# Side-chain changes in a minibinder against a DUF3316 protein

The target is a DUF3316 domain-containing protein from Gammaproteobacteria.

Target sequence: MHNLRPLNFSKKLTCSLNAILLTLTLTIVNQAVADETTIVTIPTMNDARVFAEFKDKMPAVVNYFTKSTEEDVIGFYQKEYGQALNQERKRGRLTLNFSQEKHDIRVVISQQNHLRQVDVIIENSTSK

Starting binder sequence: SRLIYRFFGYAKSEEDMEEVVREYIEFFSEEKSENYVLRSFRVSLSEERYPGIIVFDLEIIFITKEEAAEEALQ

Predicted structure:
């Protein structure tokens, strides 16, 4: 009987809080953070918008978004790490695996609307 | 008239994950603030992948300001 009062009202109460406060915080804080310790450098596309960087210990991870094509991202990392050892595509995700002297590198490329998500994970090659 | 972002996130702890999710939401909200508002987001955990790293799925949904106003009138 009273189905008009709670559902409609609850939907609108969250929109303004999330957008306004979060936007102001991001603009001020995130550009000032500097990382003092890095054990590996992970290259990114020139238009990368980076959202996660864990480079002070292994596994090292960078997660970013780019407007570059899948082919361009593949070419970029093959130029950095040599020919991929293998390529595997599952459910819209393309995974490239590379091996460097002491590191195993995994690059995962995913489609995200008009953007491409790129995840680069570097691990030590030998655990034992 | 809605925009949906779905991507993987990476965090080294649950506390870090909350901060990472906030940063993603803030970035995509700022990019779309003129015509869109945040409608909802959802986090789903993946419990394995890489030692010491939490992998999670994040879905963020934006709707137009016009659609948000229409929903508020129901």

All structures and shifts in binding described here come from computational modelling, not from measurement.

## 1. F27→R

For the F27→R variant, binding to the target probably deteriorates. In the starting design, F27 of the binder's first helix lies against target R49 and F51. With arginine there, the complex cannot be modelled reliably, so the new contacts are unknown. Plausibly, the change both removes an aromatic partner for target F51 and brings a repelling charge toward R49. The starting design remains the baseline.

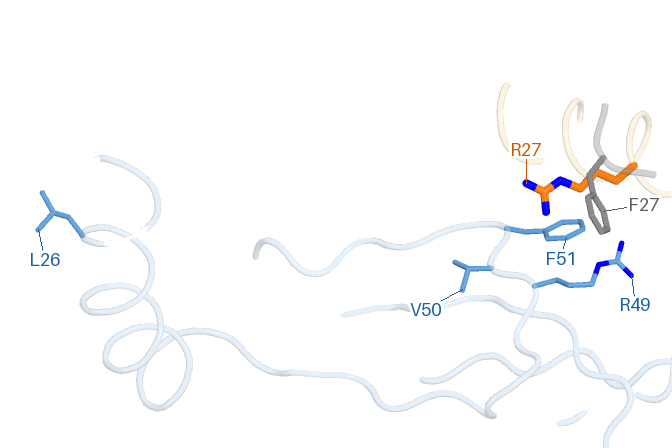
Binder F27→R beside target R49 and F51, with the old side chain in gray, the new one in orange and target residues in blue. Throughout, dashed lines are the polar contacts of just the one model drawn; the description keeps to bonds found in a majority of the models.

## 2. Y10→N

The Y10→N change is predicted to hurt binding. Y10, on the binder's first strand, covers target V61, N63 and D119 and hydrogen-bonds to D119. No dependable placement emerges for the variant. Asparagine can also form hydrogen bonds, but it is probably too short and polar to replace a ring lying across the target's strands. Tyrosine is retained.

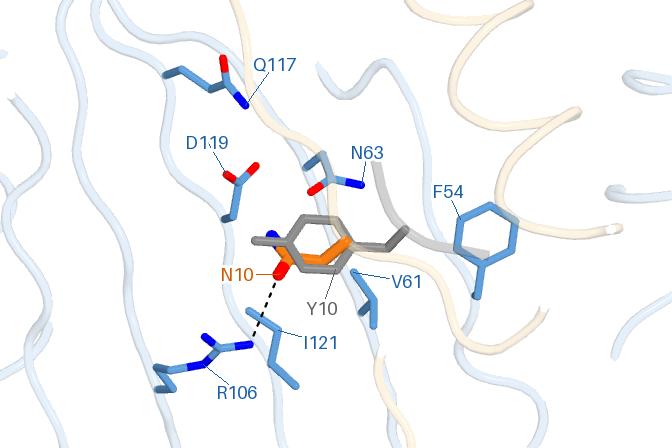
Binder Y10→N among target residues including V61, N63 and D119.

## 3. R6→Y + L38→Y

Against the target, the R6→Y + L38→Y variant is predicted to perform worse than the baseline. Binder position 6, on the first strand, keeps its backbone hydrogen bond to target Q112, and position 38, on the second, has no lasting target contact with either side chain.

The binder shifts, however. Its Y10 loses target V61 and the bond to D119, while its Y24 trades a hydrogen bond to target N63 for one to Q117. These losses may explain the decline, which cannot be assigned to either change alone. Neither is kept.

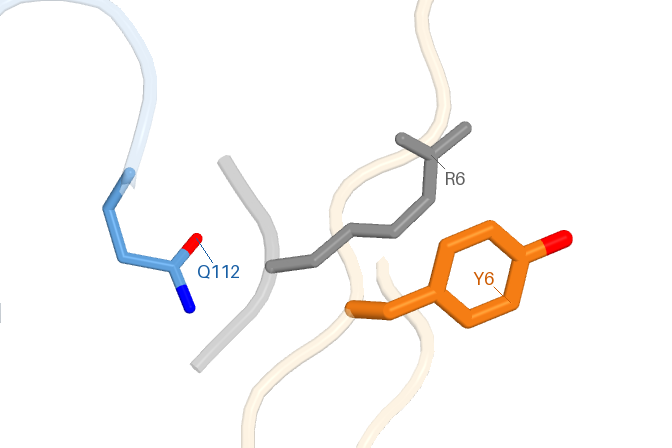
Binder R6→Y next to target Q112.

## 4. F8→R

On the predictions, F8→R counts as a winner for binding the target, by a wide margin. F8, on the binder's first strand, rests against target R93 and makes a backbone hydrogen bond to Q117. Arginine preserves that bond, and the binder settles into a new position in which its Y5 hydrogen-bonds to target N113.

The contacts do not readily explain so large a gain, since binder R8 places a positive charge near target R93. The repositioning may outweigh any repulsion. This variant becomes the baseline.

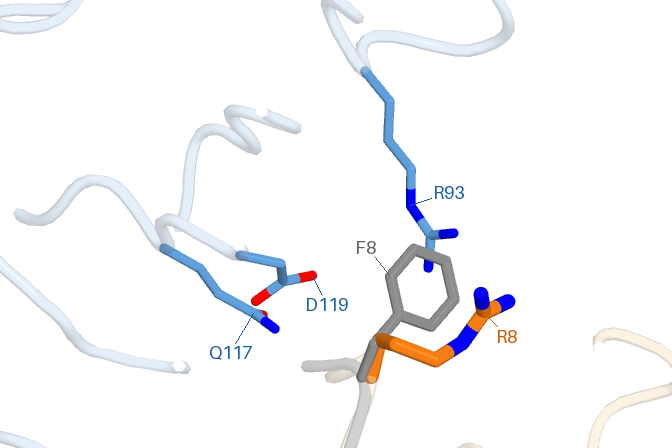
Binder F8→R with target R93, Q117 and D119.

## 5. E19→K

Here E19→K lowers predicted binding. E19, on the binder's first helix, has no persistent partner on the target, and lysine only grazes target F51. The larger difference lies elsewhere: as the binder moves, its Y10 leaves target V61 and N63 for I121 and loses its bond to D119. New hydrogen bonds from binder K12 to the target backbone at K57 and P59 apparently fail to compensate. E19 stays.

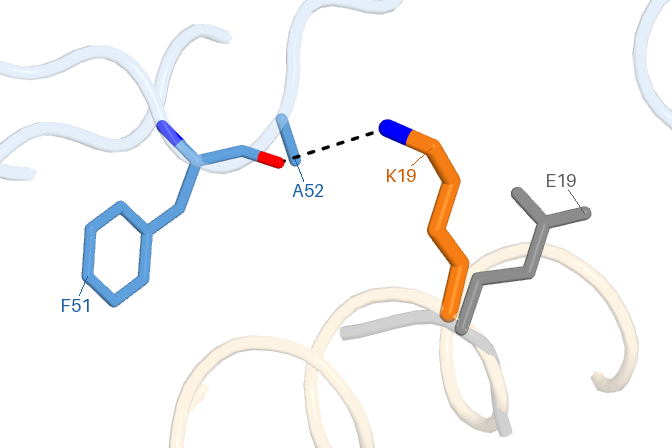
Binder E19→K near target F51 and A52, with the old binder overlaid on the new pose.

## 6. K12→M + E23→I

Owing to K12→M + E23→I, the modelled complex weakens sharply. K12, in a binder loop, lies against target F54 and forms a salt bridge with D56. Methionine touches target F54, K57 and P59 but has no charge to sustain the bridge. On the first helix, binder position 23 meets target F51 with either side chain.

Binder Y10 again slides from target V61 and N63 to I121, losing its bond to D119. Both this displacement and the missing salt bridge may contribute. The pair is discarded.

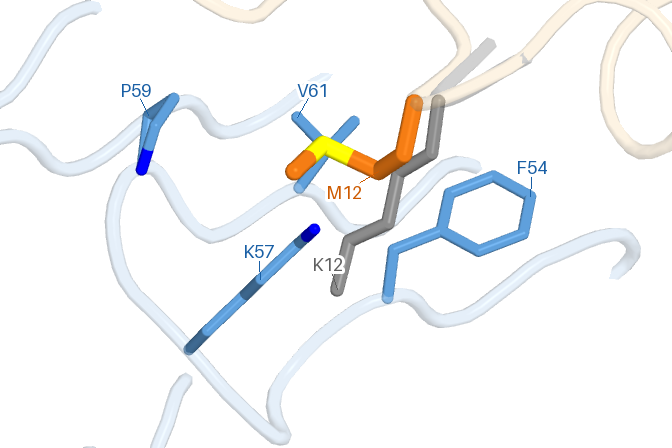
Binder K12→M with target F54, K57 and P59, the old binder superimposed on the new pose.

## 7. F7→I + V20→K

For the F7→I + V20→K variant, binding to the target probably improves. On the binder's first strand, F7 sits against target F65 and Q112, whereas the smaller isoleucine only brushes these and Q117. On the first helix, binder V20 scarcely reaches target F51, but lysine hydrogen-bonds to its backbone and lies along A52.

In the shifted complex, binder F27 gains target F65 and binder F28 loses target L115. The reach of lysine is an attractive explanation, although its effect is not isolated. Both changes enter the baseline.

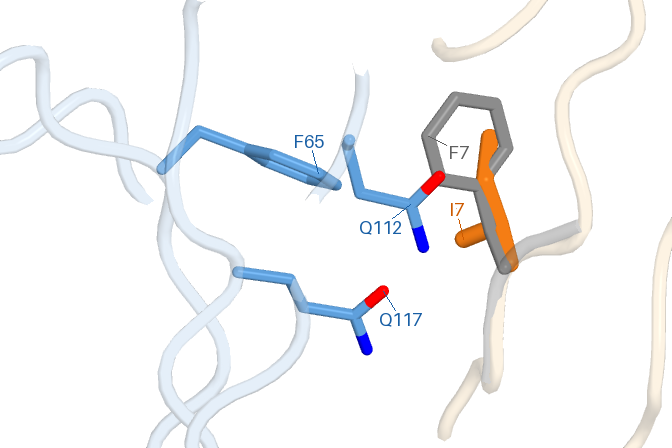
Binder F7→I with target F65, Q112 and Q117, the old binder overlaid on the new pose.

## 8. I7→T + Y24→R

The combined I7→T + Y24→R change is neutral for predicted binding. Threonine replaces the light contacts of binder I7 with a hydrogen bond to target Q117. On the first helix, arginine keeps binder Y24's contact with target F51 and its hydrogen bond to N63, but gives up F65. Binder F28 gains target Q112, while binder K20 loses its bond to the target backbone. Gains and losses may cancel, and the baseline stands.

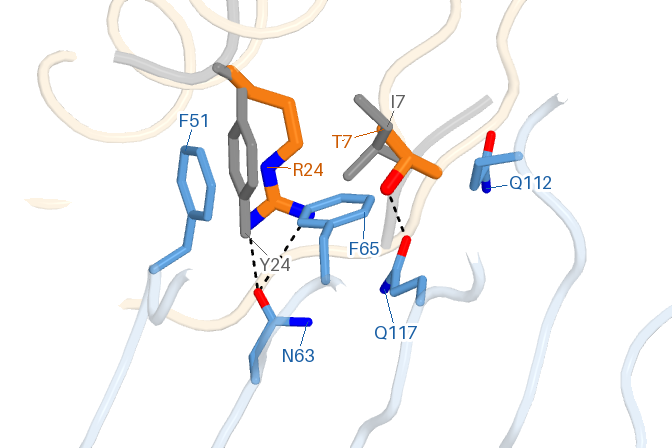
Binder I7→T + Y24→R with target F51, N63, F65 and Q117.

## 9. L38→T

Against the target, the L38→T variant is expected to perform on par with the baseline. Neither side chain at this position on the binder's second strand engages the target consistently, which probably explains why a smaller, more polar residue is tolerated. Binder F27 loses contact with target F65 at no evident cost. The change is not adopted.

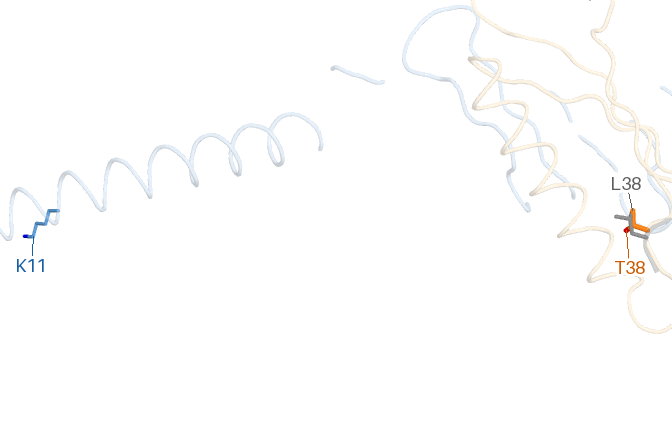
Binder L38→T shown with target K11.

## 10. E48→D

E48→D can be called neutral for predicted binding to the target. E48, in a binder loop, forms a salt bridge with target R106. Aspartate carries the same charge on a chain shorter by one methylene, and holds no stable contact. The bridge therefore seems to contribute little, as is common for ion pairs that compete with water. The baseline keeps E48.

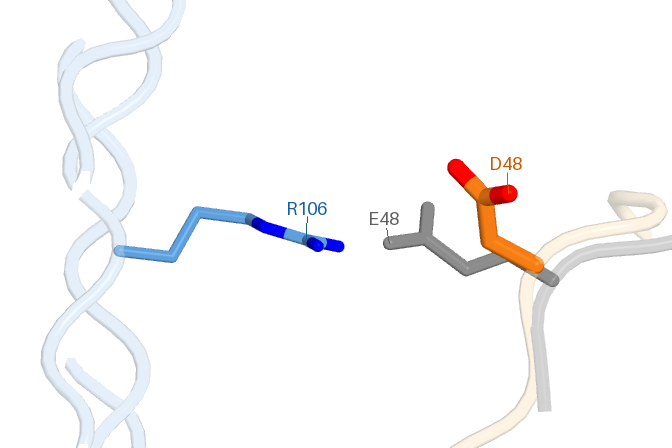
Binder E48→D and target R106.

## 11. K32→N + Y50→L

Here K32→N + Y50→L raises predicted binding. Binder loop residue Y50 contacts target P59, I121 and E123 and hydrogen-bonds to R106. Leucine retains only the nonpolar partners, P59 and I121. On the first helix, binder K32 has no regular contact, while asparagine lightly touches target N113.

Elsewhere, binder I7, Y10 and F28 gain packing against target F65, I121 and L115, respectively, although binder Y10 loses its bond to target D119 and binder F27 leaves target F65. Better overall nonpolar packing may account for the gain, but neither change can be credited separately. Both are carried forward.

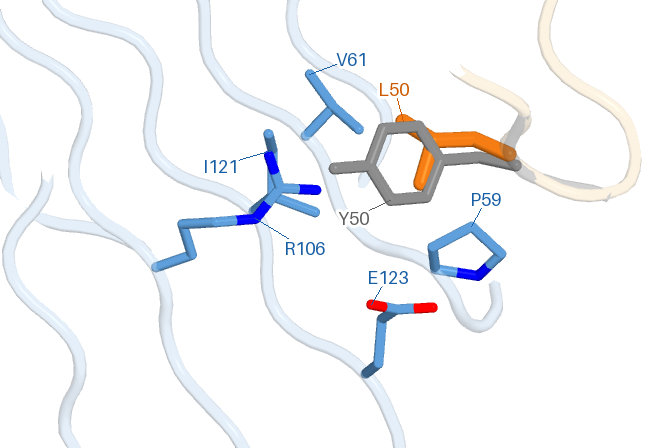
Binder Y50→L with target P59, R106, I121 and E123.

## 12. F27→Y

With F27→Y, the complex is predicted to hold together as before. The ring on the binder's first helix still lies against target R49 and F51, though it no longer meets L115. Preserving the aromatic surface appears sufficient, and the added hydroxyl brings no apparent benefit. Phenylalanine remains in the baseline.

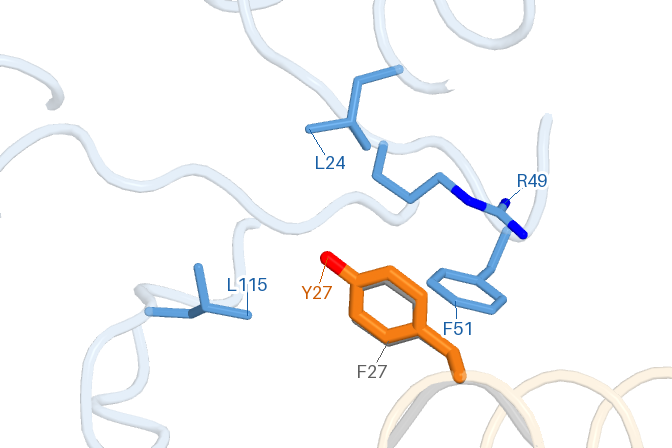
Binder F27→Y with target R49, F51 and L115, the old binder superimposed on the new pose.

## 13. F28→L + S44→T

For the F28→L + S44→T variant, binding to the target probably persists unchanged. F28, on the binder's first helix, rests on target F65 and L115, which leucine only skims. Binder F27 picks up contact with target F65, perhaps making up for its smaller neighbor. Position 44, on the binder's second strand, makes no sustained target contact in either form. Neither change is retained.

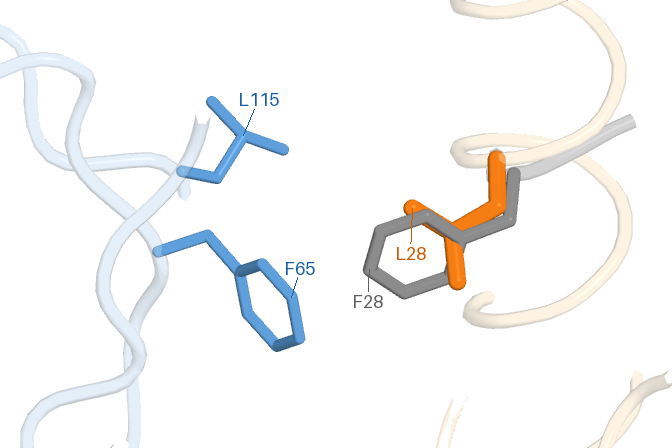
Binder F28→L beside target F65 and L115.

## 14. L3→I + F27→Y

The L3→I + F27→Y change is computed to be neutral for binding. On the binder's first strand, leucine and isoleucine at position 3 both make only glancing contact with target N113. Binder Y27 this time preserves the contacts with target R49, F51 and L115, supporting the inference that either aromatic residue serves. The baseline is unaltered.

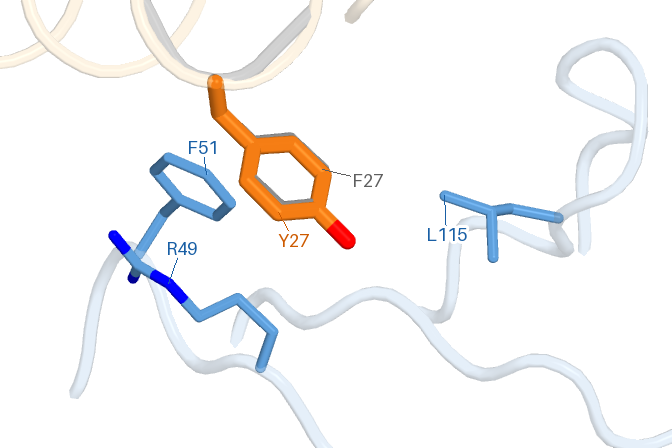
Binder F27→Y against target R49, F51 and L115, with the old binder overlaid on the new pose.

## 15. F27→D + F28→W

Against the target, the F27→D + F28→W variant is predicted to perform far worse than the baseline. Aspartate at binder position 27 forms a salt bridge with target R49 and still touches F51, but loses L115. Tryptophan keeps binder position 28 against target F65 and L115.

Binder E31 also pairs with target R49, yet binder K20 and E23 lose their respective bond and contact to target F51, and binder I53 loses target F54. The new ion pairs seem a poor substitute for aromatic packing, although the bulk of tryptophan could also be responsible. Both changes are dropped.

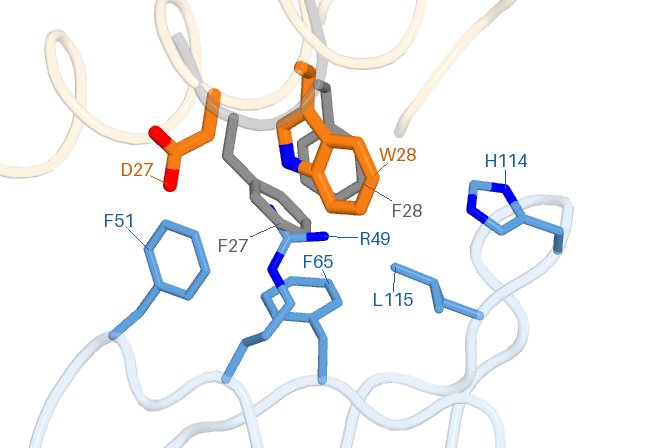
Binder F27→D + F28→W with target R49, F51, F65 and L115.

## 16. Y10→K + I53→M

On the predictions, Y10→K + I53→M counts as a loser for binding the target. Binder Y10 spans target V61, N63, D119 and I121, whereas lysine keeps only V61 and a salt bridge with D119. In the binder loop, methionine retains the contacts of I53 with target F54 and V61 and adds P59, while binder L50 loses target P59 and I121. The missing ring, displacement of the leucine, or both may underlie the decline. The baseline stands.

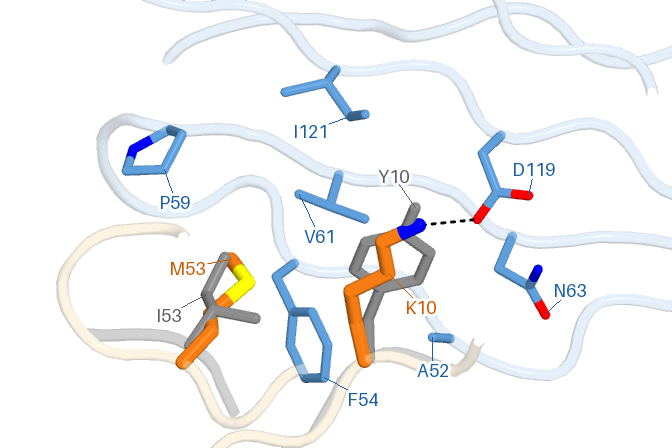
Binder Y10→K + I53→M with target F54, P59, V61, D119 and I121.

## 17. L3→P + Y24→R

Here L3→P + Y24→R lowers predicted binding. Proline removes the faint contact between binder position 3 and target N113. Binder R24 again keeps target F51 and the bond to N63 but not F65. Binder K20 loses its bond to the target backbone, and binder I53 leaves target F54.

Because Y24→R is tolerated in variant 8, suspicion falls on proline, which lacks the amide hydrogen used in strand pairing. The two variants differ in other ways, however, so this remains an inference. Neither change is kept.

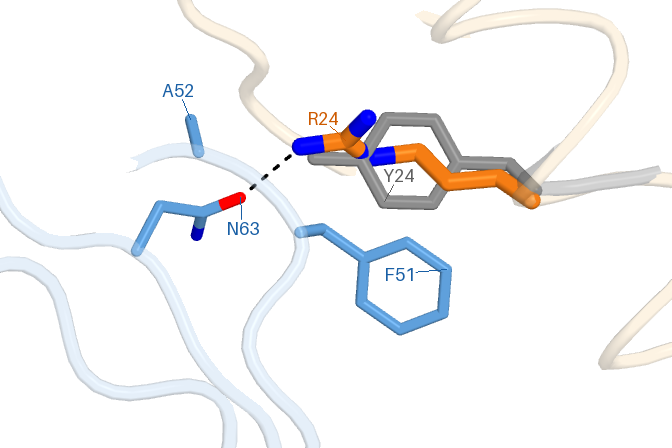
Binder Y24→R with target F51, A52 and N63, the old binder superimposed on the new pose.

## The best design and what the predictions favor

The best design is variant 11, which carries F7→I + F8→R + V20→K + K32→N + Y50→L. Its interface is modelled with confidence, and it is predicted to bind far better than the starting design.

Final binder sequence: SRLIYRIRGYAKSEEDMEEKVREYIEFFSEENSENYVLRSFRVSLSEERLPGIIVFDLEIIFITKEEAAEEALQ

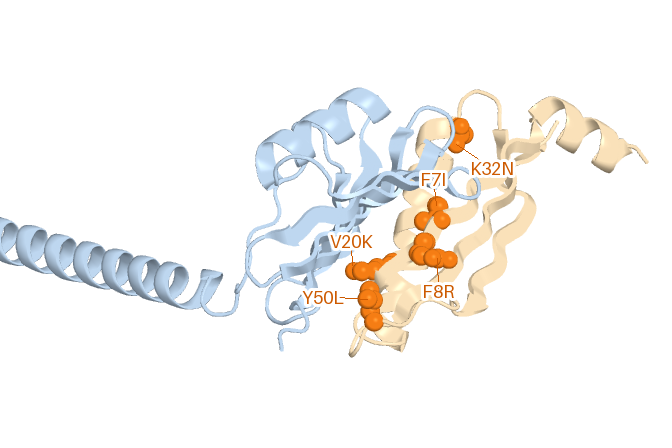
The whole final complex, with the target in pale blue, the binder in pale orange and side chains that differ from the start as orange spheres.

Along the binder's first strand, the predictions favor backbone hydrogen bonds from positions 6 and 8 to target Q112 and Q117. Arginine is strongly preferred to phenylalanine at position 8, despite the nearby target R93. Position 10 is best served by a tyrosine spanning target V61, N63, D119 and I121, and its packing seems to matter more than its hydrogen bond.

On the binder's first helix, the predictions favor phenylalanine or tyrosine at position 27, against target R49 and F51. Binder Y24 and F28 extend this surface over target F65, though arginine and leucine, respectively, are tolerated in particular pairings. Binder K20, reaching the backbone of target F51, is favored together with I7. In the binder's loops, the preferred arrangement has K12 paired with target D56, and nonpolar L50 and I53 covering target F54, P59, V61 and I121, with L50 assessed only alongside binder N32.

The predictions argue against replacing the rings at binder positions 10 and 27 with charged or small polar residues, even where a salt bridge results, and against changes that draw binder Y10 off target V61. Proline in the first strand is probably also best avoided.